# Reviewing a nanobody interface with ribonuclease HI

The helical face of ribonuclease HI from Haloquadratum walsbyi J07HQW2 poses a mixed chemical problem. Aliphatic and aromatic side chains lie among small hydroxyl groups and long, flexible basic residues. A binder has to cover the nonpolar surface while compensating any polar group it takes out of water.

Target sequence: MITVYTDGSVDPAEQEAGIGWILTDATGEEITHNSRIEYRESTSAEWLGVIHALSWIATHRDTDRVMIHTDSNSLAEVADGKSTPTAQSTHRWYGRFRKLTTYFDTVRVHSIASAHNRKADRLARTAYRN

Starting nanobody: QVQLVESGGGSVQAGGSLRLSCAASGSISSDIDFGWFRQAPGKEREGVAALLRVISLTYYADSVKGRFTVSLDNAKNTVYLQMNSLKPEDTALYYCAAGDIPFGIRERPDAADYWGQGTQVTVSA

The two are predicted to dock like this:
């Protein structure tokens, strides 16, 4: 099983955005990533962080099970099927997420407190800042 | 509603380079993804490279990693595939594809929404 902490970060004033994640693979190896993305609102940045992590895993690892941690309750509820998307952009990201989950037997998304997701948040911010 | 036109195919000797182009036109969303696929005679179509445009993520098949590079010119809506250190086994019809998720790299063909007609690449020993 692979475990990932993900986050997105946006700066509306500067029109910048980034994503970040921390992955622990089945061998216990830790891998971090961040990258600048096209500016979008914060909900989209959070979804794109999850989408990037799953896309990376599907390409670089041979695993059947993925656990994702996010500090977004609404993202976790939509991803877990407990809620339906309300915004058009969330419908689009949920659709992409669903297609990506077909590369795995199990993908679970858990909501965690922001205080427990600070490294992923920092990675996302430093993708477009110091 | 999206049209894709490939160009840049041709014949080269092993070790050579080619640059494929795919001009995209029509109603193109800013978050549409691009991918390159190839099909050799008698084989199934396989993913070669993909570009997740919104997050600037690129993927490469293991057989081409380190030799091929995908890139995008946003102003021209043109995606490129730079192919270096070509091998005879790279001989194939190369297709440009576009859609919401063109992630067929793990030997799972993805249904891209739009496909070009293909451009032939032939690599002789």
């Amino acid at each position: 099983m692979i475990t990932v902490y993900t986050d997105g970060s946006v700066d509306p004033a500067e029109q910048e955005a980034g994503i970040g994640w921390i992955l622990t693979d089945a061998t216990g190896e830790e891998i971090t990533h961040n990258s600048r993305i096209e500016y979008r609102e914060s909900t989209s940045a959070e979804w794109l962080g999850v989408i990037h992590a799953l896309s990376w895993i599907a390409t670089h690892r041979d695993t059947d099970r993925v656990m994702i941690h996010t500090d977004s309750n609404s993202l976790a509820e939509v991803a877990d099927g407990k809620s339906t998307p309300t915004a058009q952009s969330t419908h689009r990201w949920y659709g992409r997420f669903r297609k990506l989950t077909t590369y795995f037997d199990t993908v679970r998304v858990h909501s965690i407190a922001s205080a427990h997701n600070r490294k992923a948040d920092r990675l996302a911010r430093t993708a477009y800042r110091n | 509603q999206v049209q894709l036109v490939e160009s840049g195919g041709g014949s080269v000797q092993a070790g050579g380079s080619l640059r494929l182009s795919c001009a995209a036109s029509g109603s193109i969303s800013s978050d549409i993804d691009f991918g390159w696929f190839r099909q050799a005679p008698g084989k199934e179509r396989e993913g070669v490279a993909a570009l997740l445009r919104v997050i600037s993520l690129t993927y490469y098949a293991d057989s081409v990693k380190g030799r091929f590079t995908v890139s995008l010119d946003n102003a021209k809506n043109t995606v490129y595939l730079q192919m270096n250190s070509l091998k005879p086994e790279d001989t194939a019809l190369y297709y440009c594809a576009a859609g919401d998720i063109p992630f067929g790299i793990r030997e799972r063909p993805d249904a891209a929404d739009y496909w070009g007609q293909g451009t032939q690449v032939t690599v002789s020993a």

All structures and binding effects here are inferred by computation, not observed in experiments.

At the start, the binder's CDR1 loop forms salt bridges from Asp31 to target Arg92 and from Asp33 to target Arg96. CDR2 lies along target Leu48, Hi​s52 and Thr59, while CDR3 reaches the region around target Ala58 and Tyr103. Each round modifies the parent, meaning the best design so far, and its substitutions are dropped unless the variant becomes the new parent.

## CDR2 position 54 and the facing helix

Round 1 combines V54Q in CDR2 with D100Q and I101Q in CDR3, and predicted binding is reduced. In the parent, Val54 rests against target Leu48, Asp100 grazes target Arg96, and Ile101 has no lasting partner. The variant cannot be placed reliably, so contacts do not reveal which glutamine is responsible.

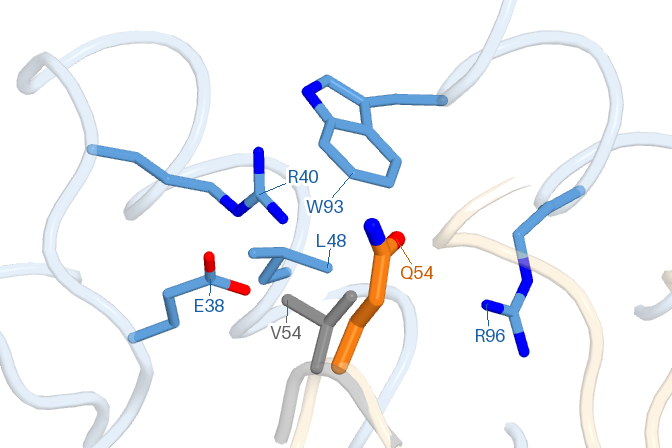
V54Q is shown with the old side chain in gray, the new one in orange, and target residues including Leu48, Trp93 and Arg96 in blue. These views use one predicted model apiece and draw its polar contacts as dashes; the discussion ignores those that don't recur across predictions.

Round 2 makes V54L alone, and predicted affinity increases greatly. The binder shifts, and position 54 exchanges target Leu48 for Ile51 and His52, while binder Ile55 gains target Ser55 and Trp56. Binder Asp31 moves from target Arg92 to Arg96, which binder Asp33 releases. Leucine's longer nonpolar reach probably seats CDR2 more fully on the helix. This variant becomes the parent.

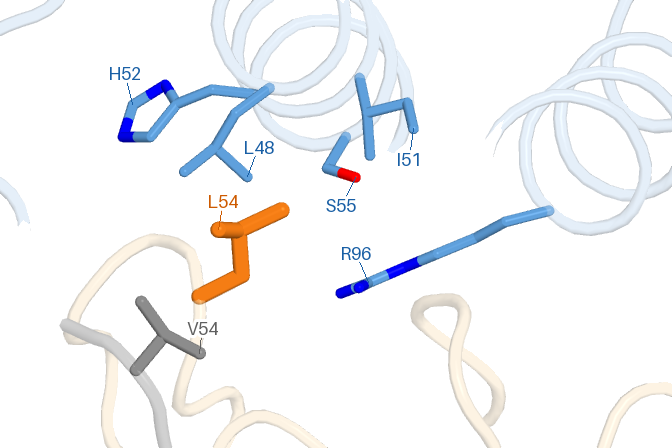
V54L is shown near target Leu48, Ile51 and His52, with the old binder laid onto the new pose.

## CDR3 positions 100, 101 and 106

Round 3 introduces R106W, and predicted binding is much weaker. The parent's Arg106 hydrogen-bonds to the backbone of target Arg61 and Tyr103, whereas the variant has no dependable pose. A rigid indole probably cannot reproduce the reach and hydrogen-bond donation of arginine.

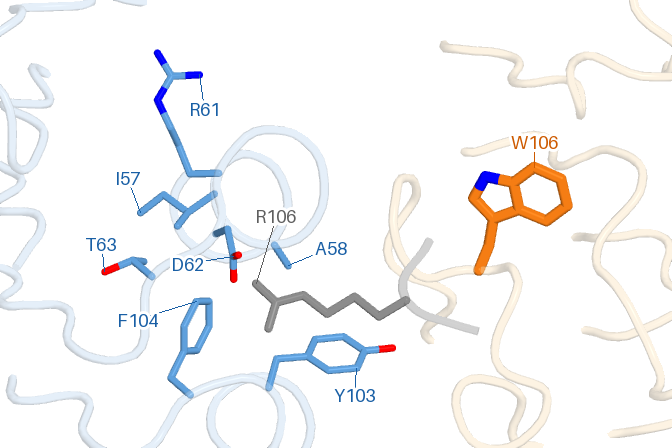
R106W is overlaid on the parent's pose near target Ala58, Arg61 and Tyr103.

With I101M in round 4, predicted affinity decreases sharply. Binder Ile101 lies against target Lys99, Leu100 and Tyr103, but methionine makes only a backbone hydrogen bond to target Arg96. The binder moves, and its Leu54 leaves target Ile51 and His52. The branched side chain may help brace the parent's orientation.

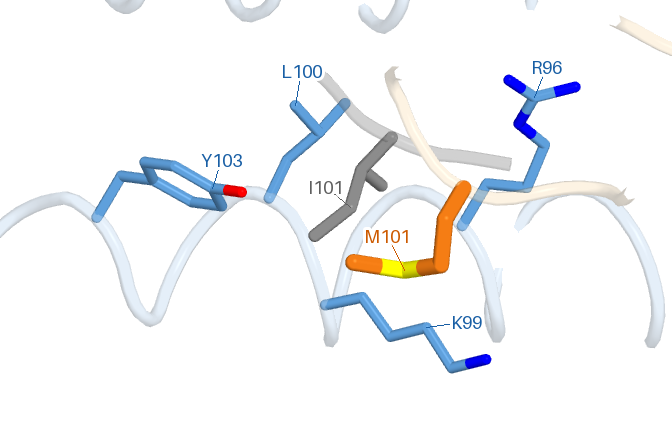
I101M is shown with target Arg96, Lys99, Leu100 and Tyr103.

Round 5 tries R106P, and predicted binding is greatly reduced. Proline cannot donate arginine's hydrogen bonds to the target backbone and finds no stable contact of its own. Binder Asp31 and Asp33 form new salt bridges in the altered pose, but these apparently do not offset the losses, which include Leu54's hold on the target helix.

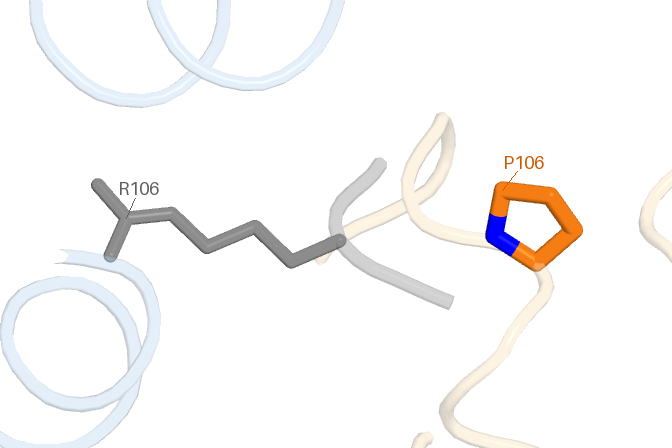
R106P is shown with the old binder laid onto the new pose and no target residue close enough to draw.

Round 6 makes D100Q alone, giving much weaker predicted binding. Binder Asp100 has a salt bridge to target Lys99 and a backbone hydrogen bond to target Arg96. Glutamine still touches both residues, and target Leu100, but makes neither bond. The pose changes, pulling binder Leu54 off target Ile51 and His52. The negative charge seems to matter more than contact alone.

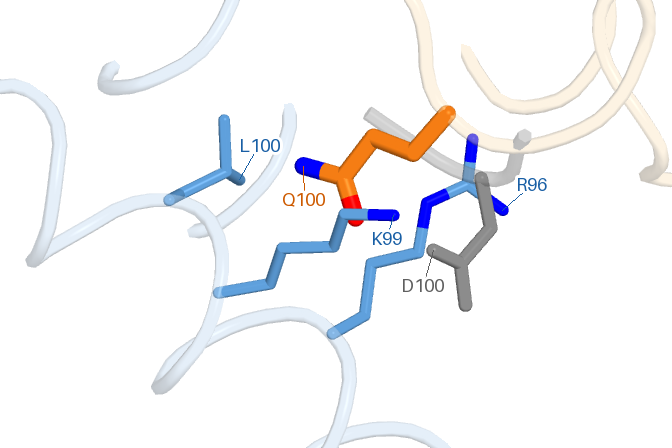
D100Q is shown beside target Arg96, Lys99 and Leu100.

## CDR1 and the CDR2 surface

Round 7 combines S30N, L54I and I55E, and predicted affinity decreases markedly. Binder position 30 loses its faint contact with target Glu38 and Arg40, and Ile54 ends up against target Trp93 and Arg96 in a shifted pose. Binder Glu55 bonds to target Ser55 and Arg96 but gives up isoleucine's contacts with target Trp56 and Thr59. Placing a charge in this nonpolar stretch may be costly, though its effect is not isolated.

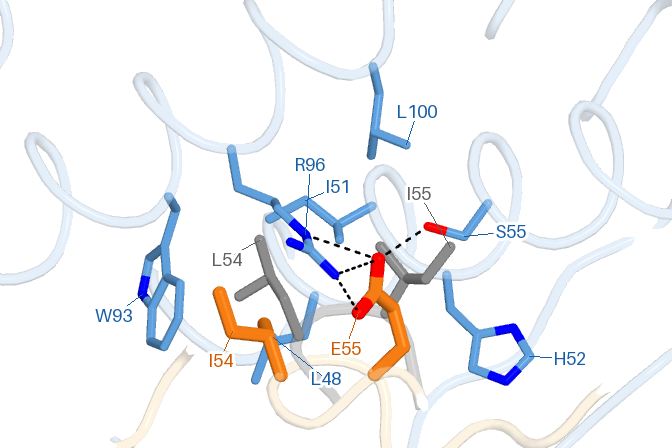
I55E and L54I are shown near target His52, Ser55, Trp93 and Arg96, with the old binder laid onto the new pose.

In round 8, D31L, I55L and R106K leave predicted binding much weaker. Binder Leu31 trades the salt bridge to target Arg96 for a backbone hydrogen bond and packing against target Arg40, Leu48 and Trp93. Binder Leu55 keeps most of isoleucine's contacts but misses target Thr59. Binder Lys106 has no persistent partner, suggesting that positive charge alone does not replace arginine's guanidinium group.

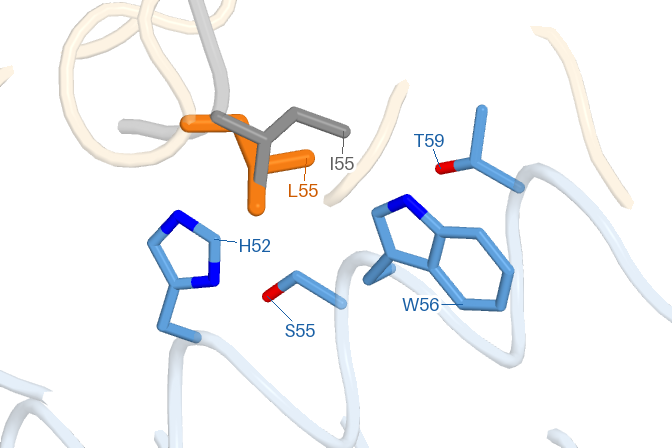
I55L is shown with target His52, Ser55, Trp56 and Thr59.

Round 9 makes D31Q, and predicted binding is greatly reduced. The neutral amide cannot keep the parent's salt bridge to target Arg96, and no well-defined complex emerges. As a single substitution, it supports a need for negative charge near the target's arginines.

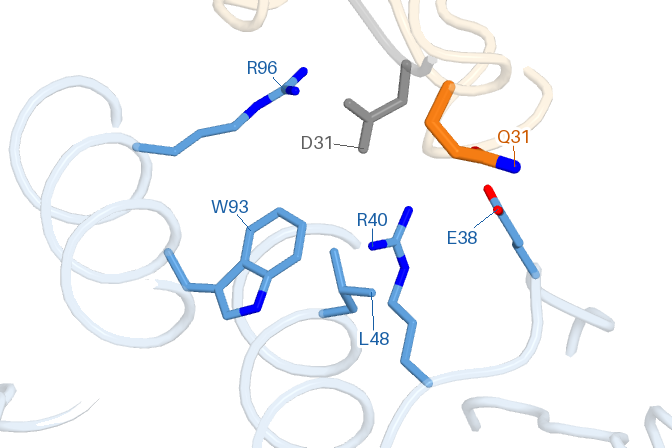
D31Q is shown with target residues including Arg40, Trp93 and Arg96.

With L57F in round 10, predicted binding is improved. Binder Leu57 only brushes target Thr59 and His60, whereas phenylalanine settles against both. The larger ring plausibly closes a gap, outweighing the lost contact between binder Pro102 and target Thr59. The parent now carries V54L and L57F.

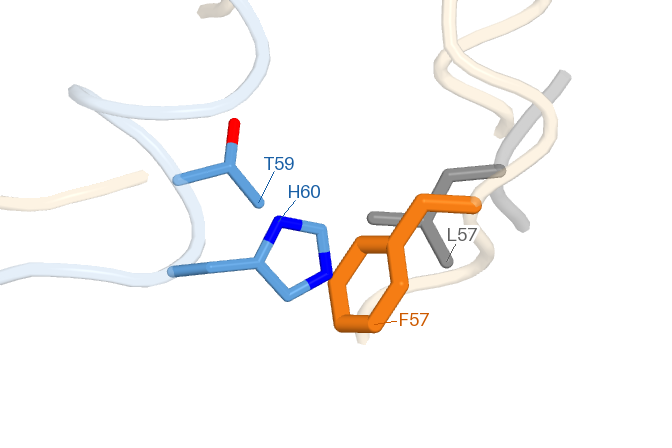
L57F is shown beside target Thr59 and His60.

## CDR3 position 103 and the surrounding loops

Round 11 brings together S30A, F103K and R106Q, and predicted affinity decreases steeply. Binder Ala30 loses serine's hydrogen bond to target Glu38. Binder Lys103 meets target Ala58 and Tyr103, where phenylalanine had little contact, but Gln106 loses arginine's bonds to the backbone of target Ala58, Arg61 and Tyr103. The binder shifts, and the lost hydrogen bonds may outweigh the added packing.

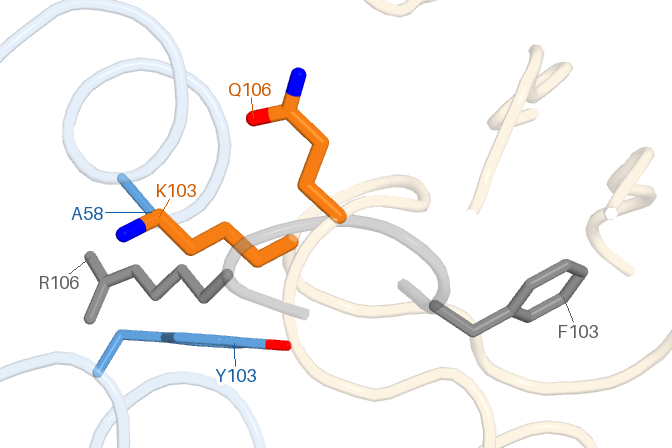
R106Q and F103K are shown near target Ala58 and Tyr103, with the old binder laid onto the new pose.

Round 12 combines L54N, D100T and F103G, and predicted binding is far weaker. The parent's Leu54 covers target Leu48, Ile51 and His52, its Asp100 pairs with target Arg96 and Lys99, and its Phe103 skims target Tyr103. The variant's placement is uncertain, and lost nonpolar surface, lost charge and added flexibility could all contribute.

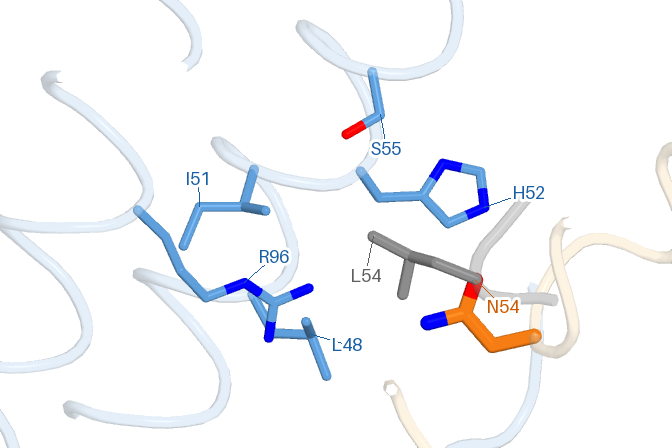
L54N is overlaid on the parent's pose near target Leu48, Ile51 and His52.

Round 13 makes F103R alone, and predicted binding is strongly reduced. A marginal contact with target Tyr103 gives way to equally marginal ones with target Ala58 and Thr59. Binder Pro102 loses target Ser55 and its backbone bond to target Tyr103, and binder Leu54 loses target Leu48. Here arginine appears to disturb the loop without finding a firm partner.

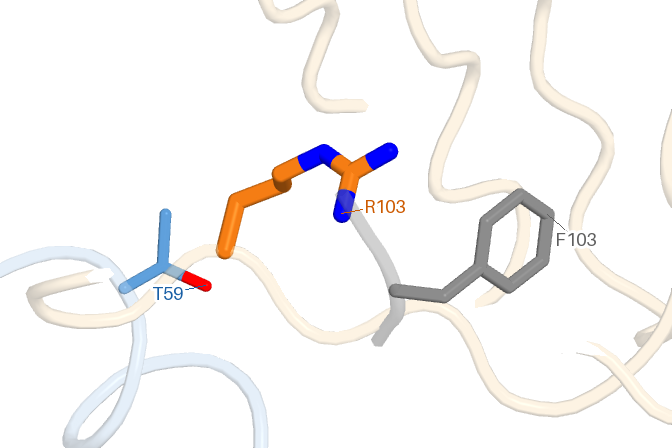
F103R is shown near target Thr59, with the old binder laid onto the new pose.

Round 14 combines I55V, F57L and F103R, and predicted affinity increases. In a shifted pose, binder Val55 sits on target Ile51 and His52. The restored Leu57 takes over target Ser55 and Trp56 from position 55 and also touches His52, leaving phenylalanine's site at target Thr59 and His60. Binder Leu52 gains target Ser55, and Asp31 and Asp33 again pair with target Arg92 and Arg96.

Binder Arg103 now hydrogen-bonds to target Thr102 and lies against Tyr103, despite the like charge of target Lys99 nearby. Given round 13, arginine's effect seems to depend on the accompanying CDR2 changes. All three substitutions pass into the new parent.

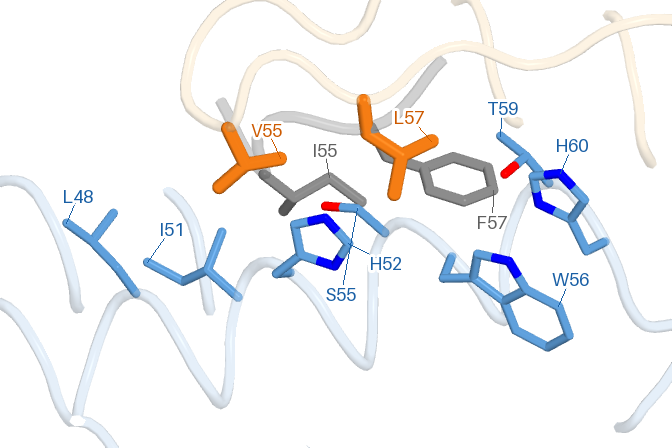
I55V and F57L are shown near target Ile51, His52, Trp56 and His60, with the old binder laid onto the new pose.

## Around target Thr59, His60 and the basic patch

Round 15 introduces D31S, Y59K and R106L, and predicted binding is much weaker. The parent uses Asp31 to pair with target Arg92, Tyr59 to cover target Thr59 and His60, and Arg106 to bond with the target backbone. The replacements are poorly suited to those roles, but without a credible pose the loss cannot be apportioned.

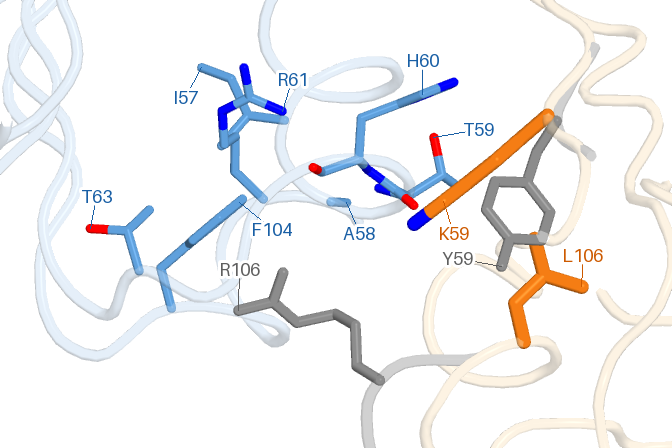
R106L and Y59K are overlaid on the parent's pose near target Ala58, Thr59, His60 and Phe104.

With D31N, T58V and D100I in round 16, predicted affinity decreases greatly. The binder gives up the charges that pair with target Arg92 and Lys99, and no reliable arrangement is found. Binder Thr58 only grazes target His60, so the missing acids are the likelier cause.

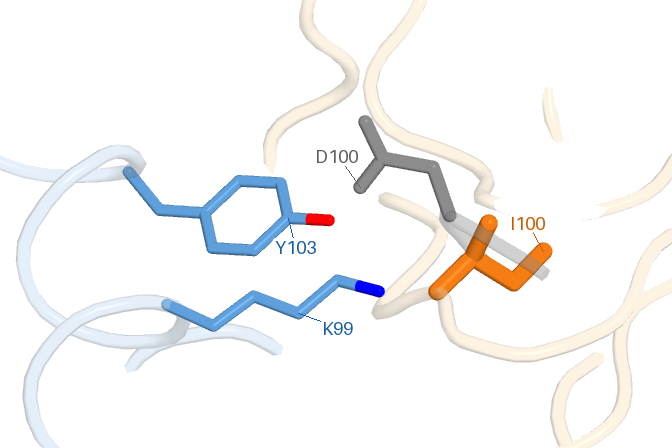
D100I is shown with target Lys99 and Tyr103.

Round 17 makes L57Y, P102N and R103V, and predicted binding is sharply reduced. Binder position 57 leaves target His52, Ser55 and Trp56 to hydrogen-bond with His60. Binder Asn102 keeps target Tyr103 but loses Thr59, and Val103 exchanges arginine's contacts for a backbone bond to target Thr59. The shift also takes binder Leu54 off target Ile51, so the new bonds seem to come at the expense of packing.

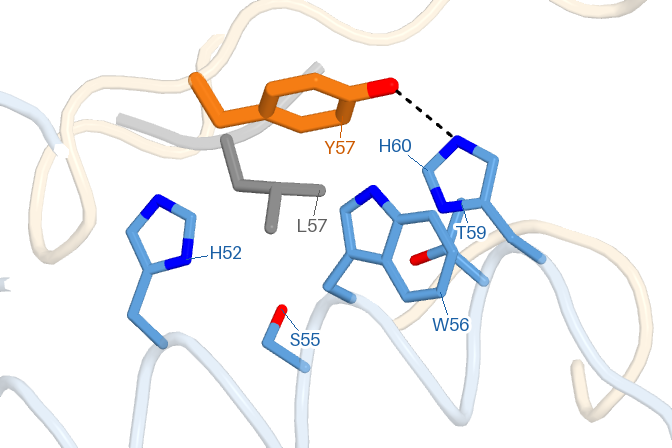
L57Y is shown with target residues including His52, Trp56 and His60.

Round 18 combines D33T, Y59N and I105D, giving far weaker predicted binding. The parent's Asp33 pairs with target Arg96, while its Tyr59 and Ile105 both lean on target Thr59. The variant has no trustworthy pose, perhaps because it loses a charge pair and nonpolar cover together.

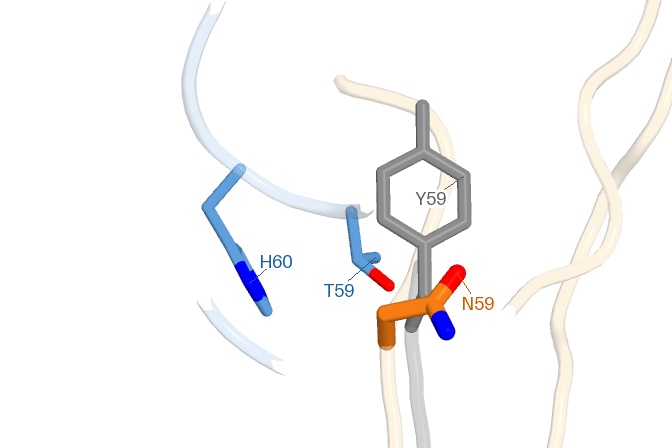
Y59N is shown beside target Thr59 and His60.

## The interface as a whole

The best design comes from round 14, and its predicted binding is much stronger than that of the start. Its net substitutions are V54L, I55V and F103R, since position 57 returns to leucine.

Final sequence: QVQLVESGGGSVQAGGSLRLSCAASGSISSDIDFGWFRQAPGKEREGVAALLRLVSLTYYADSVKGRFTVSLDNAKNTVYLQMNSLKPEDTALYYCAAGDIPRGIRERPDAADYWGQGTQVTVSA

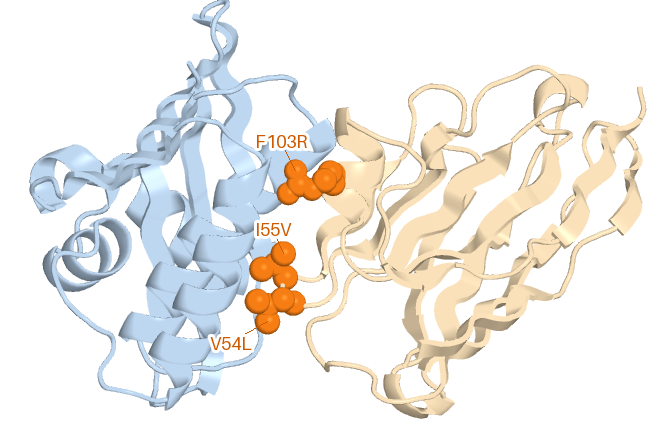
The final complex is shown with the target in pale blue, the binder in pale orange, and the V54L, I55V and F103R side chains as orange spheres.

The predictions favor an aliphatic CDR2 surface over the target helix from Leu48 to Trp56, built from binder Leu52, Leu54, Val55 and Leu57. Leu54 has the clearest individual support. Binder Tyr59, Pro102 and Ile105 extend the cover around target Thr59, though none is tested alone.

They also favor acids at binder positions 31, 33 and 100, facing target Arg92, Arg96 and Lys99, and arginine at 106 to bond with the backbone of target Ala58, Arg61, Thr63 and Tyr103. Every variant that neutralizes one of these acids or replaces Arg106 has weaker predicted binding. Polar residues at binder positions 54 and 55 also look worth avoiding, although that evidence comes only from combined substitutions.

Preferences at binder positions 57 and 103 depend on context. The predictions favor phenylalanine at both alongside Ile55, but favor Val55, Leu57 and Arg103 together still more, so these positions are best evaluated as a set.